# Tuning a nanobody against an EthD family reductase

The target is an EthD family reductase from Pseudonocardia, possibly a single domain of it: MYLLTATYAHPDDPERFLAHFRDVHSPIVRRFPGLRHLSWSRCETADGTPPPDHLIARVGFADRESALAALASPAGKEAVDDLALFAGAGVRIDLGEEVVEL

The starting nanobody, numbered sequentially along its chain, is: QVQLVESGGGLVRPGGSLRLSCAASGSDLDILLMGWYRQAPGKQRELVARIFLPFSEDYADSVKGRFTISRDNAKNAVYLQMNSLKPEDTAVYYCNAKLSRNLKPDYWGQGTQVTVSS

Predicted structure:
Amino acid sequence: MYLLTATYAHPDDPERFLAHFRDVHSPIVRRFPGLRHLSWSRCETADGTPPPDHLIARVGFADRESALAALASPAGKEAVDDLALFAGAGVRIDLGEEVVEL
Amino acid sequence: QVQLVESGGGLVRPGGSLRLSCAASGSDLDILLMGWYRQAPGKQRELVARIFLPFSEDYADSVKGRFTISRDNAKNAVYLQMNSLKPEDTAVYYCNAKLSRNLKPDYWGQGTQVTVSS
Repeated sequence: MYLLTATYAHPDDPERFLAHFRDVHSPIVRRFPGLRHLSWSRCETADGTPPPDHLIARVGFADRESALAALASPAGKEAVDDLALFAGAGVRIDLGEEVVEL
Repeated sequence: QVQLVESGGGLVRPGGSLRLSCAASGSDLDILLMGWYRQAPGKQRELVARIFLPFSEDYADSVKGRFTISRDNAKNAVYLQMNSLKPEDTAVYYCNAKLSRNLKPDYWGQGTQVTVSS
């Protein structure tokens, strides 16, 4: 599976971030053509200290071409526009093939 | 802090071509989005073309097939190749950027005038 991984920096208002991500951003991503997987996790540390990042989302496709087509789609453009509304502190986006070892 | 400087605007006849350039300078230049907007007199600023790097290009319907956005990563520059220009393309063209580390501010150039007239 080919993954788009979004790593979000700590927002000023974590509750507002999560509400927008869950209620607005995630529904946009669910409309991506060729979507095979969508998951996210709130970051934690083993000792309860603040982690370096806030939330990591994983968006899966069949291949690189499918991922790029989804980003170029109307839903993909809508998702990019939406980032400024809740992810103002920053986001890093990485693309790569998921190699499954188990 | 990022500074954007546009160039390449000018006067051209209908059907002609222009190439706009935007150079980014400053510290911490991890750019997520870069693109071109335009504003005609009495109209709101509108997206012309943008690049979500290096993944996809987005164009306004009115310029598809005529305009091409591209990037030179080594120079931290973005280009807009404008072909088959029409009088309705007359506007001030602005470069825009958003950084991956802080999406709150938009960075804007001062604009470059494009005039398409006989």

All structures and outcomes described here are computed predictions, not laboratory measurements.

## 1. S56L/R101S

The binder's Ser56, in CDR2, grazes the target's Leu71 and Ala72, while Arg101, in CDR3, brushes target Ala89 and Gly90. What happens when they become leucine and serine?

Result: The candidate ranks lower, and the starting design remains the running best. The model cannot place the variant reliably on the target, and either mutation could be responsible.

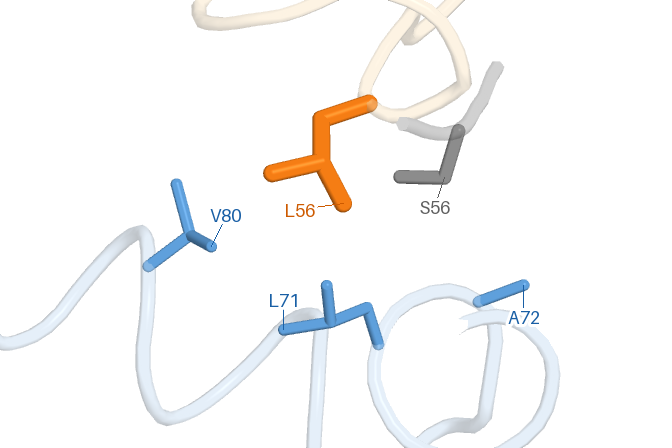
S56L near target Leu71, Ala72 and Val80, with the old side chain gray, the new one orange and target residues blue. Throughout, dashed lines are the polar contacts of just the one model drawn; a bond that most other predictions lack is treated as absent in the text.

## 2. R50I

The binder's Arg50, in CDR2, forms a salt bridge with the target's Asp81. How does isoleucine fare in its place?

Result: R50I is predicted to weaken binding and is dropped. No dependable binding arrangement emerges. A short hydrocarbon side chain cannot pair with a carboxylate, so the lost salt bridge is a likely cause.

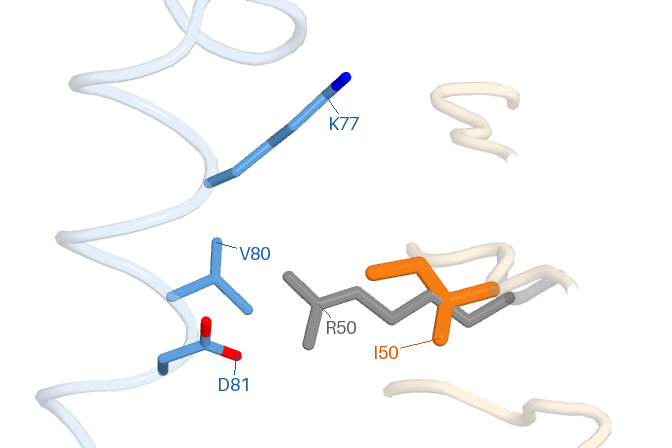
R50I overlaid on the earlier design's pose, with target Lys77, Val80 and Asp81.

## 3. R50Y/K104L

Binder Arg50 pairs with target Asp81. In CDR3, Lys104 pairs with target Asp12, rests against Gly88 and makes a backbone hydrogen bond to it. What do tyrosine and leucine do here?

Result: This pair ranks below the starting design, which stays. Its placement is uncertain. Neither replacement can form a salt bridge, which plausibly explains the drop, though their separate costs are unknown.

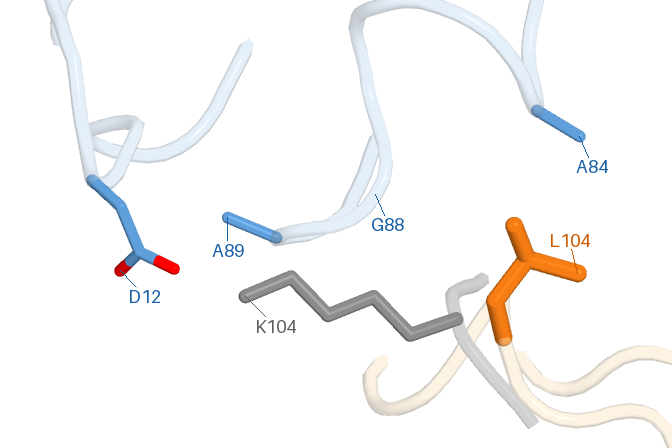
K104L overlaid on the earlier design's pose, with target Asp12, Ala84, Gly88 and Ala89.

## 4. F55L/R101F

The binder's Phe55, in CDR2, lies against target Leu68, Leu71 and Leu95, and Arg101 skims target Ala89 and Gly90. How does the design respond to leucine at 55 and phenylalanine at 101?

Result: Predicted binding weakens, so neither mutation is kept. The model settles on no trustworthy complex. Leucine may cover the hydrophobic patch less well, or the loop may need Arg101, but this candidate cannot tell us which.

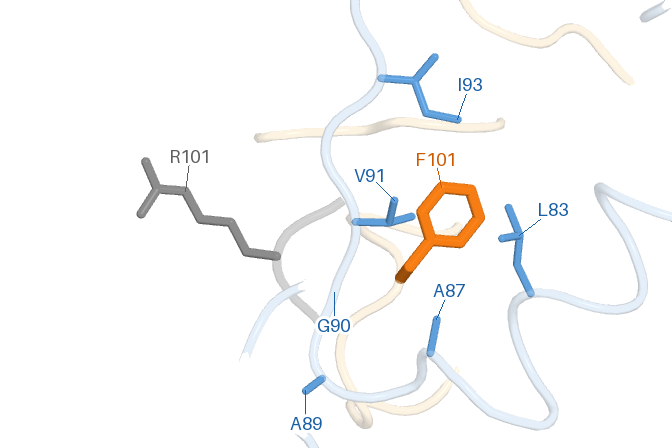
R101F overlaid on the earlier design's pose, with target Leu83, Ala87, Ala89, Gly90, Val91 and Ile93.

## 5. L29S

The binder's Leu29, in CDR1, makes no consistent contact with the target. Does a serine there matter?

Result: L29S ranks higher and becomes the running best. Ser29 also stays clear of the target, so contacts do not explain the gain. A small polar residue may simply suit this loop better.

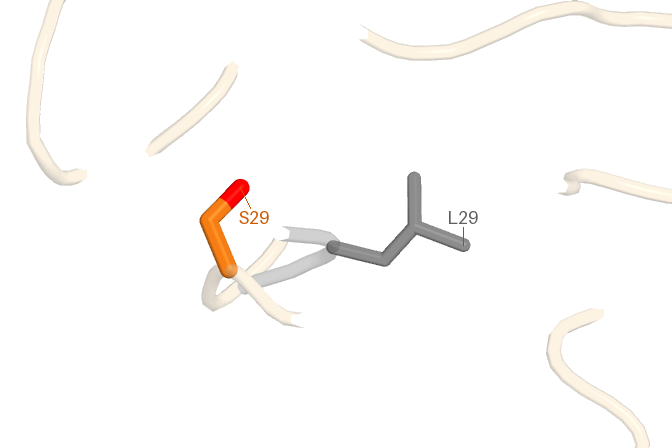
L29S, with no target residue close enough to be drawn.

## 6. S56I/P105V

In the running best, binder Ser56 touches target Leu71 and hydrogen-bonds to its backbone. Pro105, in CDR3, has no lasting target contact. What follows from isoleucine at 56 and valine at 105?

Result: The pair is predicted to strengthen binding, and both mutations carry forward. Ile56 nestles against target Leu68, Leu71 and Ala72, while binder Phe55 loses its contacts with Leu68, Leu71 and Leu95. Isoleucine plausibly suits this nonpolar helical surface. Val105 stays off the target but could reshape CDR3, so neither mutation earns sole credit.

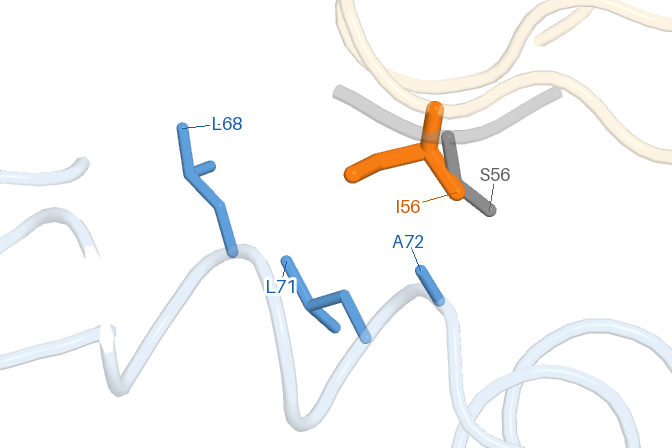
S56I with target Leu68, Leu71 and Ala72.

## 7. F52M

The binder's Phe52, in CDR2, sits against target Val80 and Ile93. What is the effect of exchanging its ring for methionine's flexible chain?

Result: The candidate ranks lower and is set aside. Met52 keeps Val80 but no longer reaches Ile93. Binder Leu33 also loses Val80, and Phe55 takes over target Leu68 from Ile56. In these surroundings, methionine seems to leave Val80 less well covered.

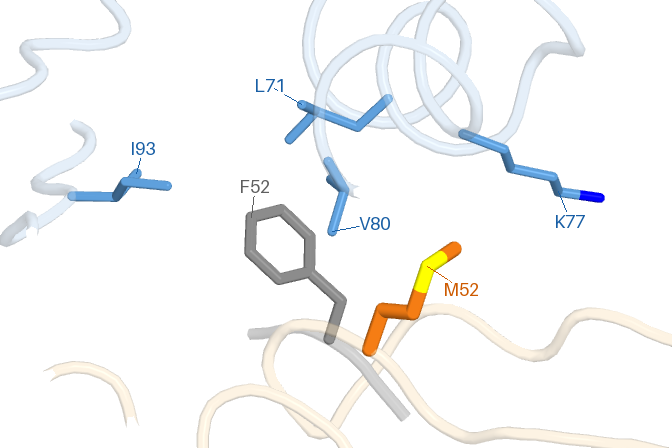
F52M with target Leu71, Lys77, Val80 and Ile93.

## 8. D58N

The binder's Asp58, in CDR2, leans on target Lys77 and forms a salt bridge with it. How does neutral asparagine compare?

Result: Predicted binding is about the same, and the running best keeps Asp58. Asn58 still touches Lys77 without the salt bridge. In this design, a polar side chain of similar size appears sufficient.

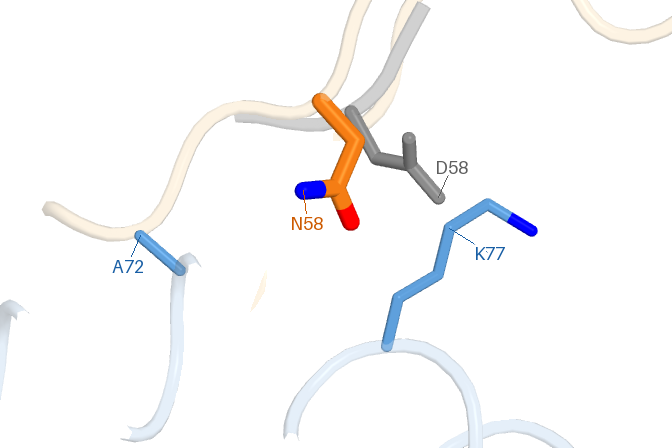
D58N with target Ala72 and Lys77.

## 9. L53I/N102T

Binder Leu53, in CDR2, contacts target Ile93, and Asn102, in CDR3, lightly meets target Gly88, Ala89 and Gly90. Where do isoleucine and threonine leave the design?

Result: It ranks lower, and the running best is unchanged. Both new residues touch the same partners as before, so the contacts offer no explanation. Each branches next to the backbone, which might strain its loop.

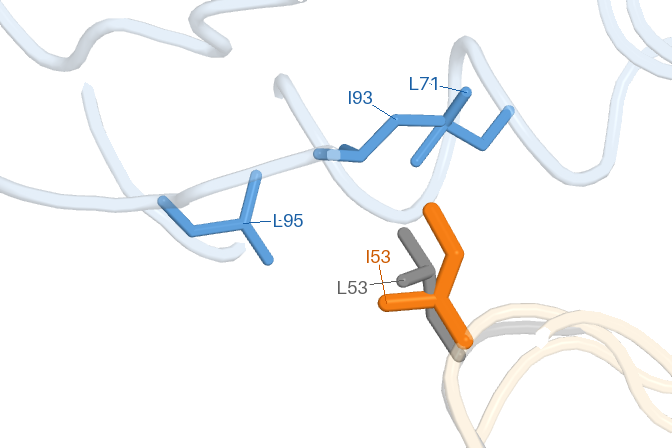
L53I with target Leu71, Ile93 and Leu95.

## 10. L33I/F52M

The binder's Leu33, in CDR1, and Phe52 both press on target Val80, and Phe52 also meets Ile93. What happens with isoleucine at 33 and methionine at 52 together?

Result: The combination is predicted to strengthen binding and becomes the running best. Ile33 holds Val80, and Met52 spans Lys77 and Val80. Binder Leu53 gains target Leu71 and Val80, while Phe55 replaces Ile56 against Leu68.

F52M alone ranked lower on the same background, so L33I makes the difference when methionine is present. The two probably fit together around Val80, although L33I alone is untested.

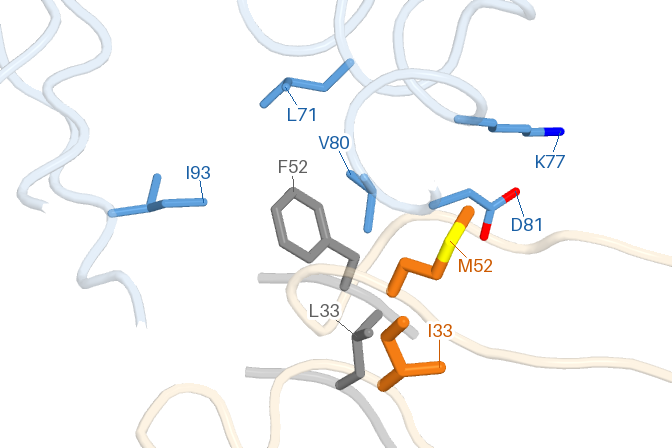
L33I/F52M with target Leu71, Lys77, Val80, Asp81 and Ile93.

## 11. R50K

Binder Arg50 still forms its salt bridge with target Asp81. How does lysine, which is also positive, perform?

Result: R50K ranks far lower, and arginine stays. Lys50 makes the salt bridge, but binder Asp58 now sits close to the like-charged Asp81. Binder Met52 loses Lys77, and Leu53 loses Leu71 and Val80. Arginine's longer reach and broad tip may set a spacing that charge alone cannot.

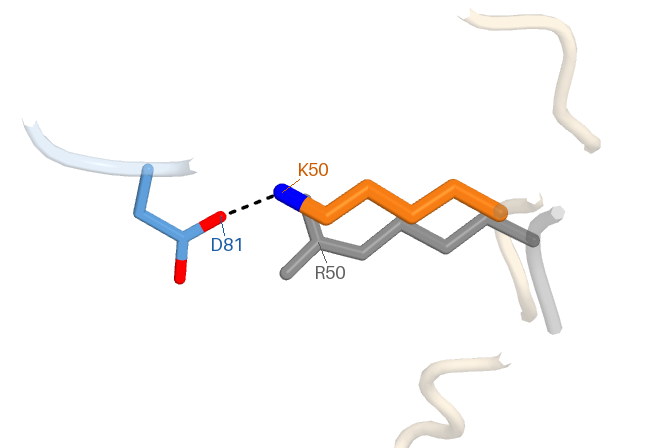
R50K with target Asp81.

## 12. S100V/R101I

In CDR3, the binder's Ser100 makes a backbone hydrogen bond with Val91 in a target strand, while Arg101 lies loosely by target Ala89 and Gly90. What comes of valine and isoleucine here?

Result: Predicted binding weakens sharply, and the pair is discarded. The model finds no reliable docking. Branched side chains may disturb the backbone pairing. Every candidate that replaces Arg101 has also ranked lower, but always with a second mutation, so its role is unresolved.

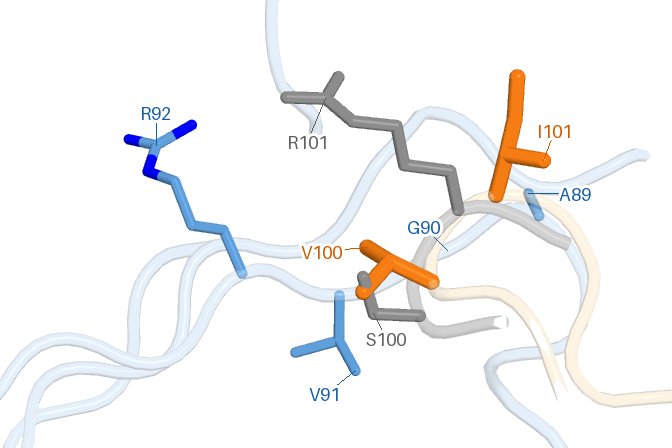
S100V/R101I with target Ala89, Gly90, Val91 and Arg92.

## 13. D58S

Binder Asp58 lies against target Lys77 and pairs with its charge. What does serine do at this position?

Result: The candidate ranks far below the running best, so Asp58 remains. Its position on the target becomes uncertain. Since asparagine was tolerated earlier, serine may be too short to maintain the Lys77 contact. The charge could also matter more now that L33I/F52M is present.

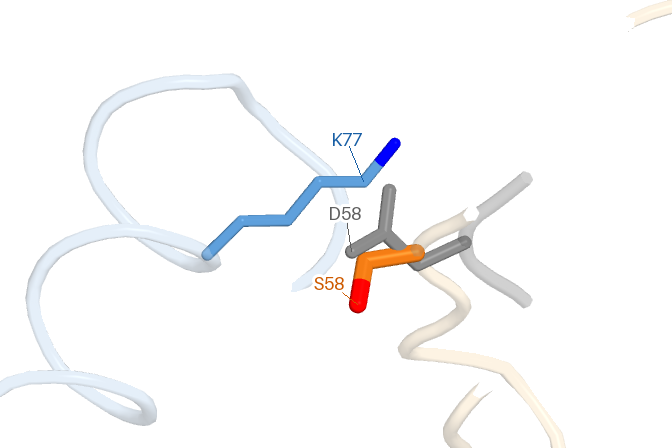
D58S with target Lys77.

## 14. I56D

The binder's Ile56 now rests against target Leu71, Ala72 and Lys77. How does aspartate fare among these neighbours?

Result: I56D is predicted to weaken binding greatly and is not kept. No convincing complex is modelled. Although Lys77 offers an opposite charge, placing a carboxylate against Leu71 and Ala72 probably costs more than any pairing returns.

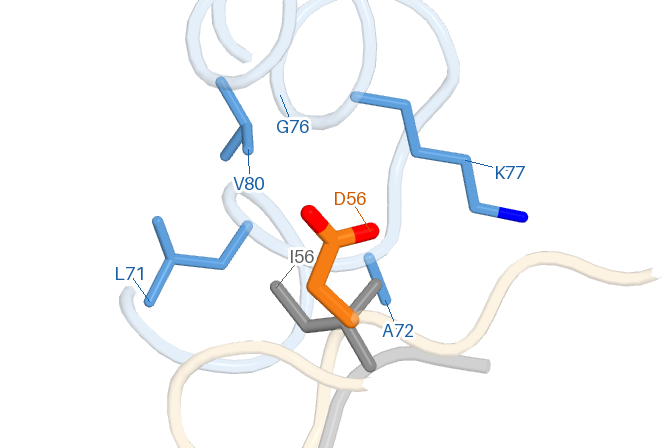
I56D with target Leu71, Ala72, Gly76, Lys77 and Val80.

## 15. L32T/D58N

Binder Leu32, in CDR1, just grazes target Leu83, and Asp58 keeps its contact and salt bridge with target Lys77. What is the outcome of threonine at 32 with asparagine at 58?

Result: This candidate ranks much lower, leaving the running best in place. The model cannot dock it with confidence. D58N made little difference earlier, which casts suspicion on L32T, perhaps through the shape of CDR1. However, the background has since changed, so D58N is not cleared.

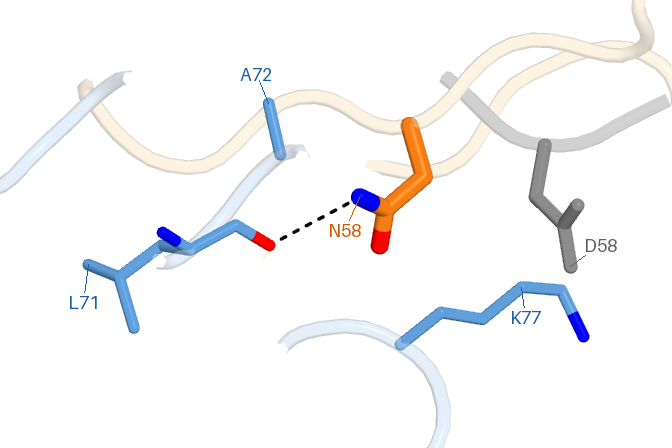
D58N with target Leu71, Ala72 and Lys77.

## 16. P54D

The binder's Pro54 sits in CDR2 between Leu53 and Phe55, with no persistent target contact of its own. What does aspartate change?

Result: P54D is predicted to strengthen binding by a large margin and is kept. Asp54 does not engage the target either, though binder Leu103, in CDR3, gains a contact with target Ala84. That hardly explains so large a gain. Removing proline's backbone constraint may let CDR2 seat its neighbouring residues better.

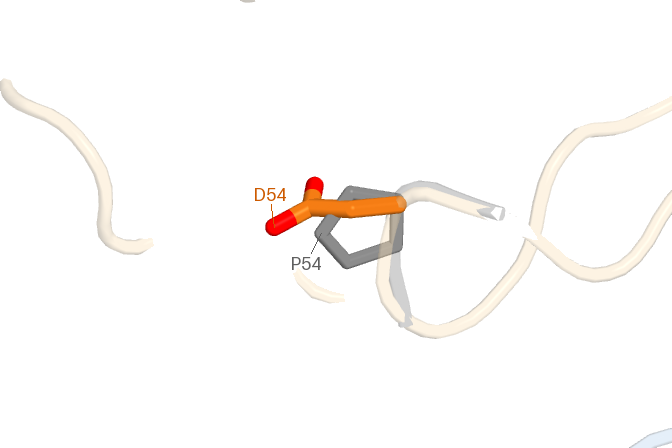
P54D, with no target residue close enough to be drawn.

## What this target wants from a binder

The best design overall carries L29S/L33I/F52M/P54D/S56I/P105V. It ranks far higher than the start, and its interface is modelled with confidence.

Its sequence is: QVQLVESGGGLVRPGGSLRLSCAASGSDSDILIMGWYRQAPGKQRELVARIMLDFIEDYADSVKGRFTISRDNAKNAVYLQMNSLKPEDTAVYYCNAKLSRNLKVDYWGQGTQVTVSS

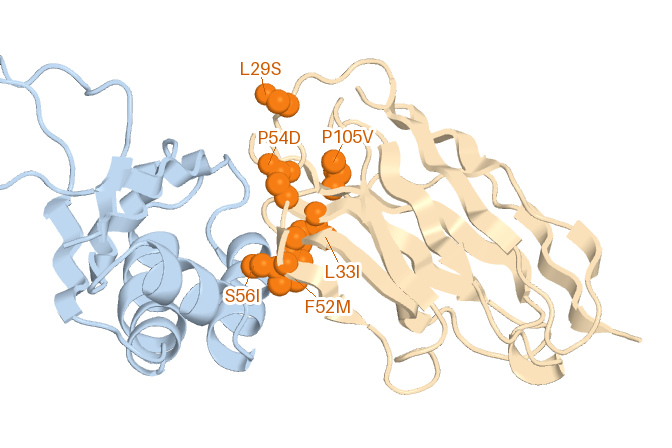
The whole final complex, with the target pale blue, the binder pale orange and side chains that differ from the start as orange spheres.

The predictions favor a hydrophobic core over the target's helices. Binder Ile33, Met52 and Leu53 gather around target Val80, while Leu53, Phe55 and Ile56 cover Leu71, with Phe55 reaching Leu68 and Ile56 reaching Ala72. These positions appear to need nonpolar side chains that fit one another, as Met52 is favored only alongside Ile33.

Specific polar partners flank that core. Binder Arg50 pairs with target Asp81, and every replacement tried ranks lower. Binder Asp58 pairs with target Lys77, which also receives a backbone hydrogen bond from binder Glu57.

In the modelled CDR3, Ser100 and Leu103 make backbone hydrogen bonds to target Val91 and Gly88. Leu103 also lays its nonpolar side chain against Leu83, Ala84 and Ala87, and Lys104 supplies a positive partner for target Asp12.

Away from direct contact, the predictions favor serine at binder position 29 and especially aspartate at 54. They argue against aspartate at 56, serine at 58 and even lysine at 50, and they suggest caution in changing positions 100 to 104.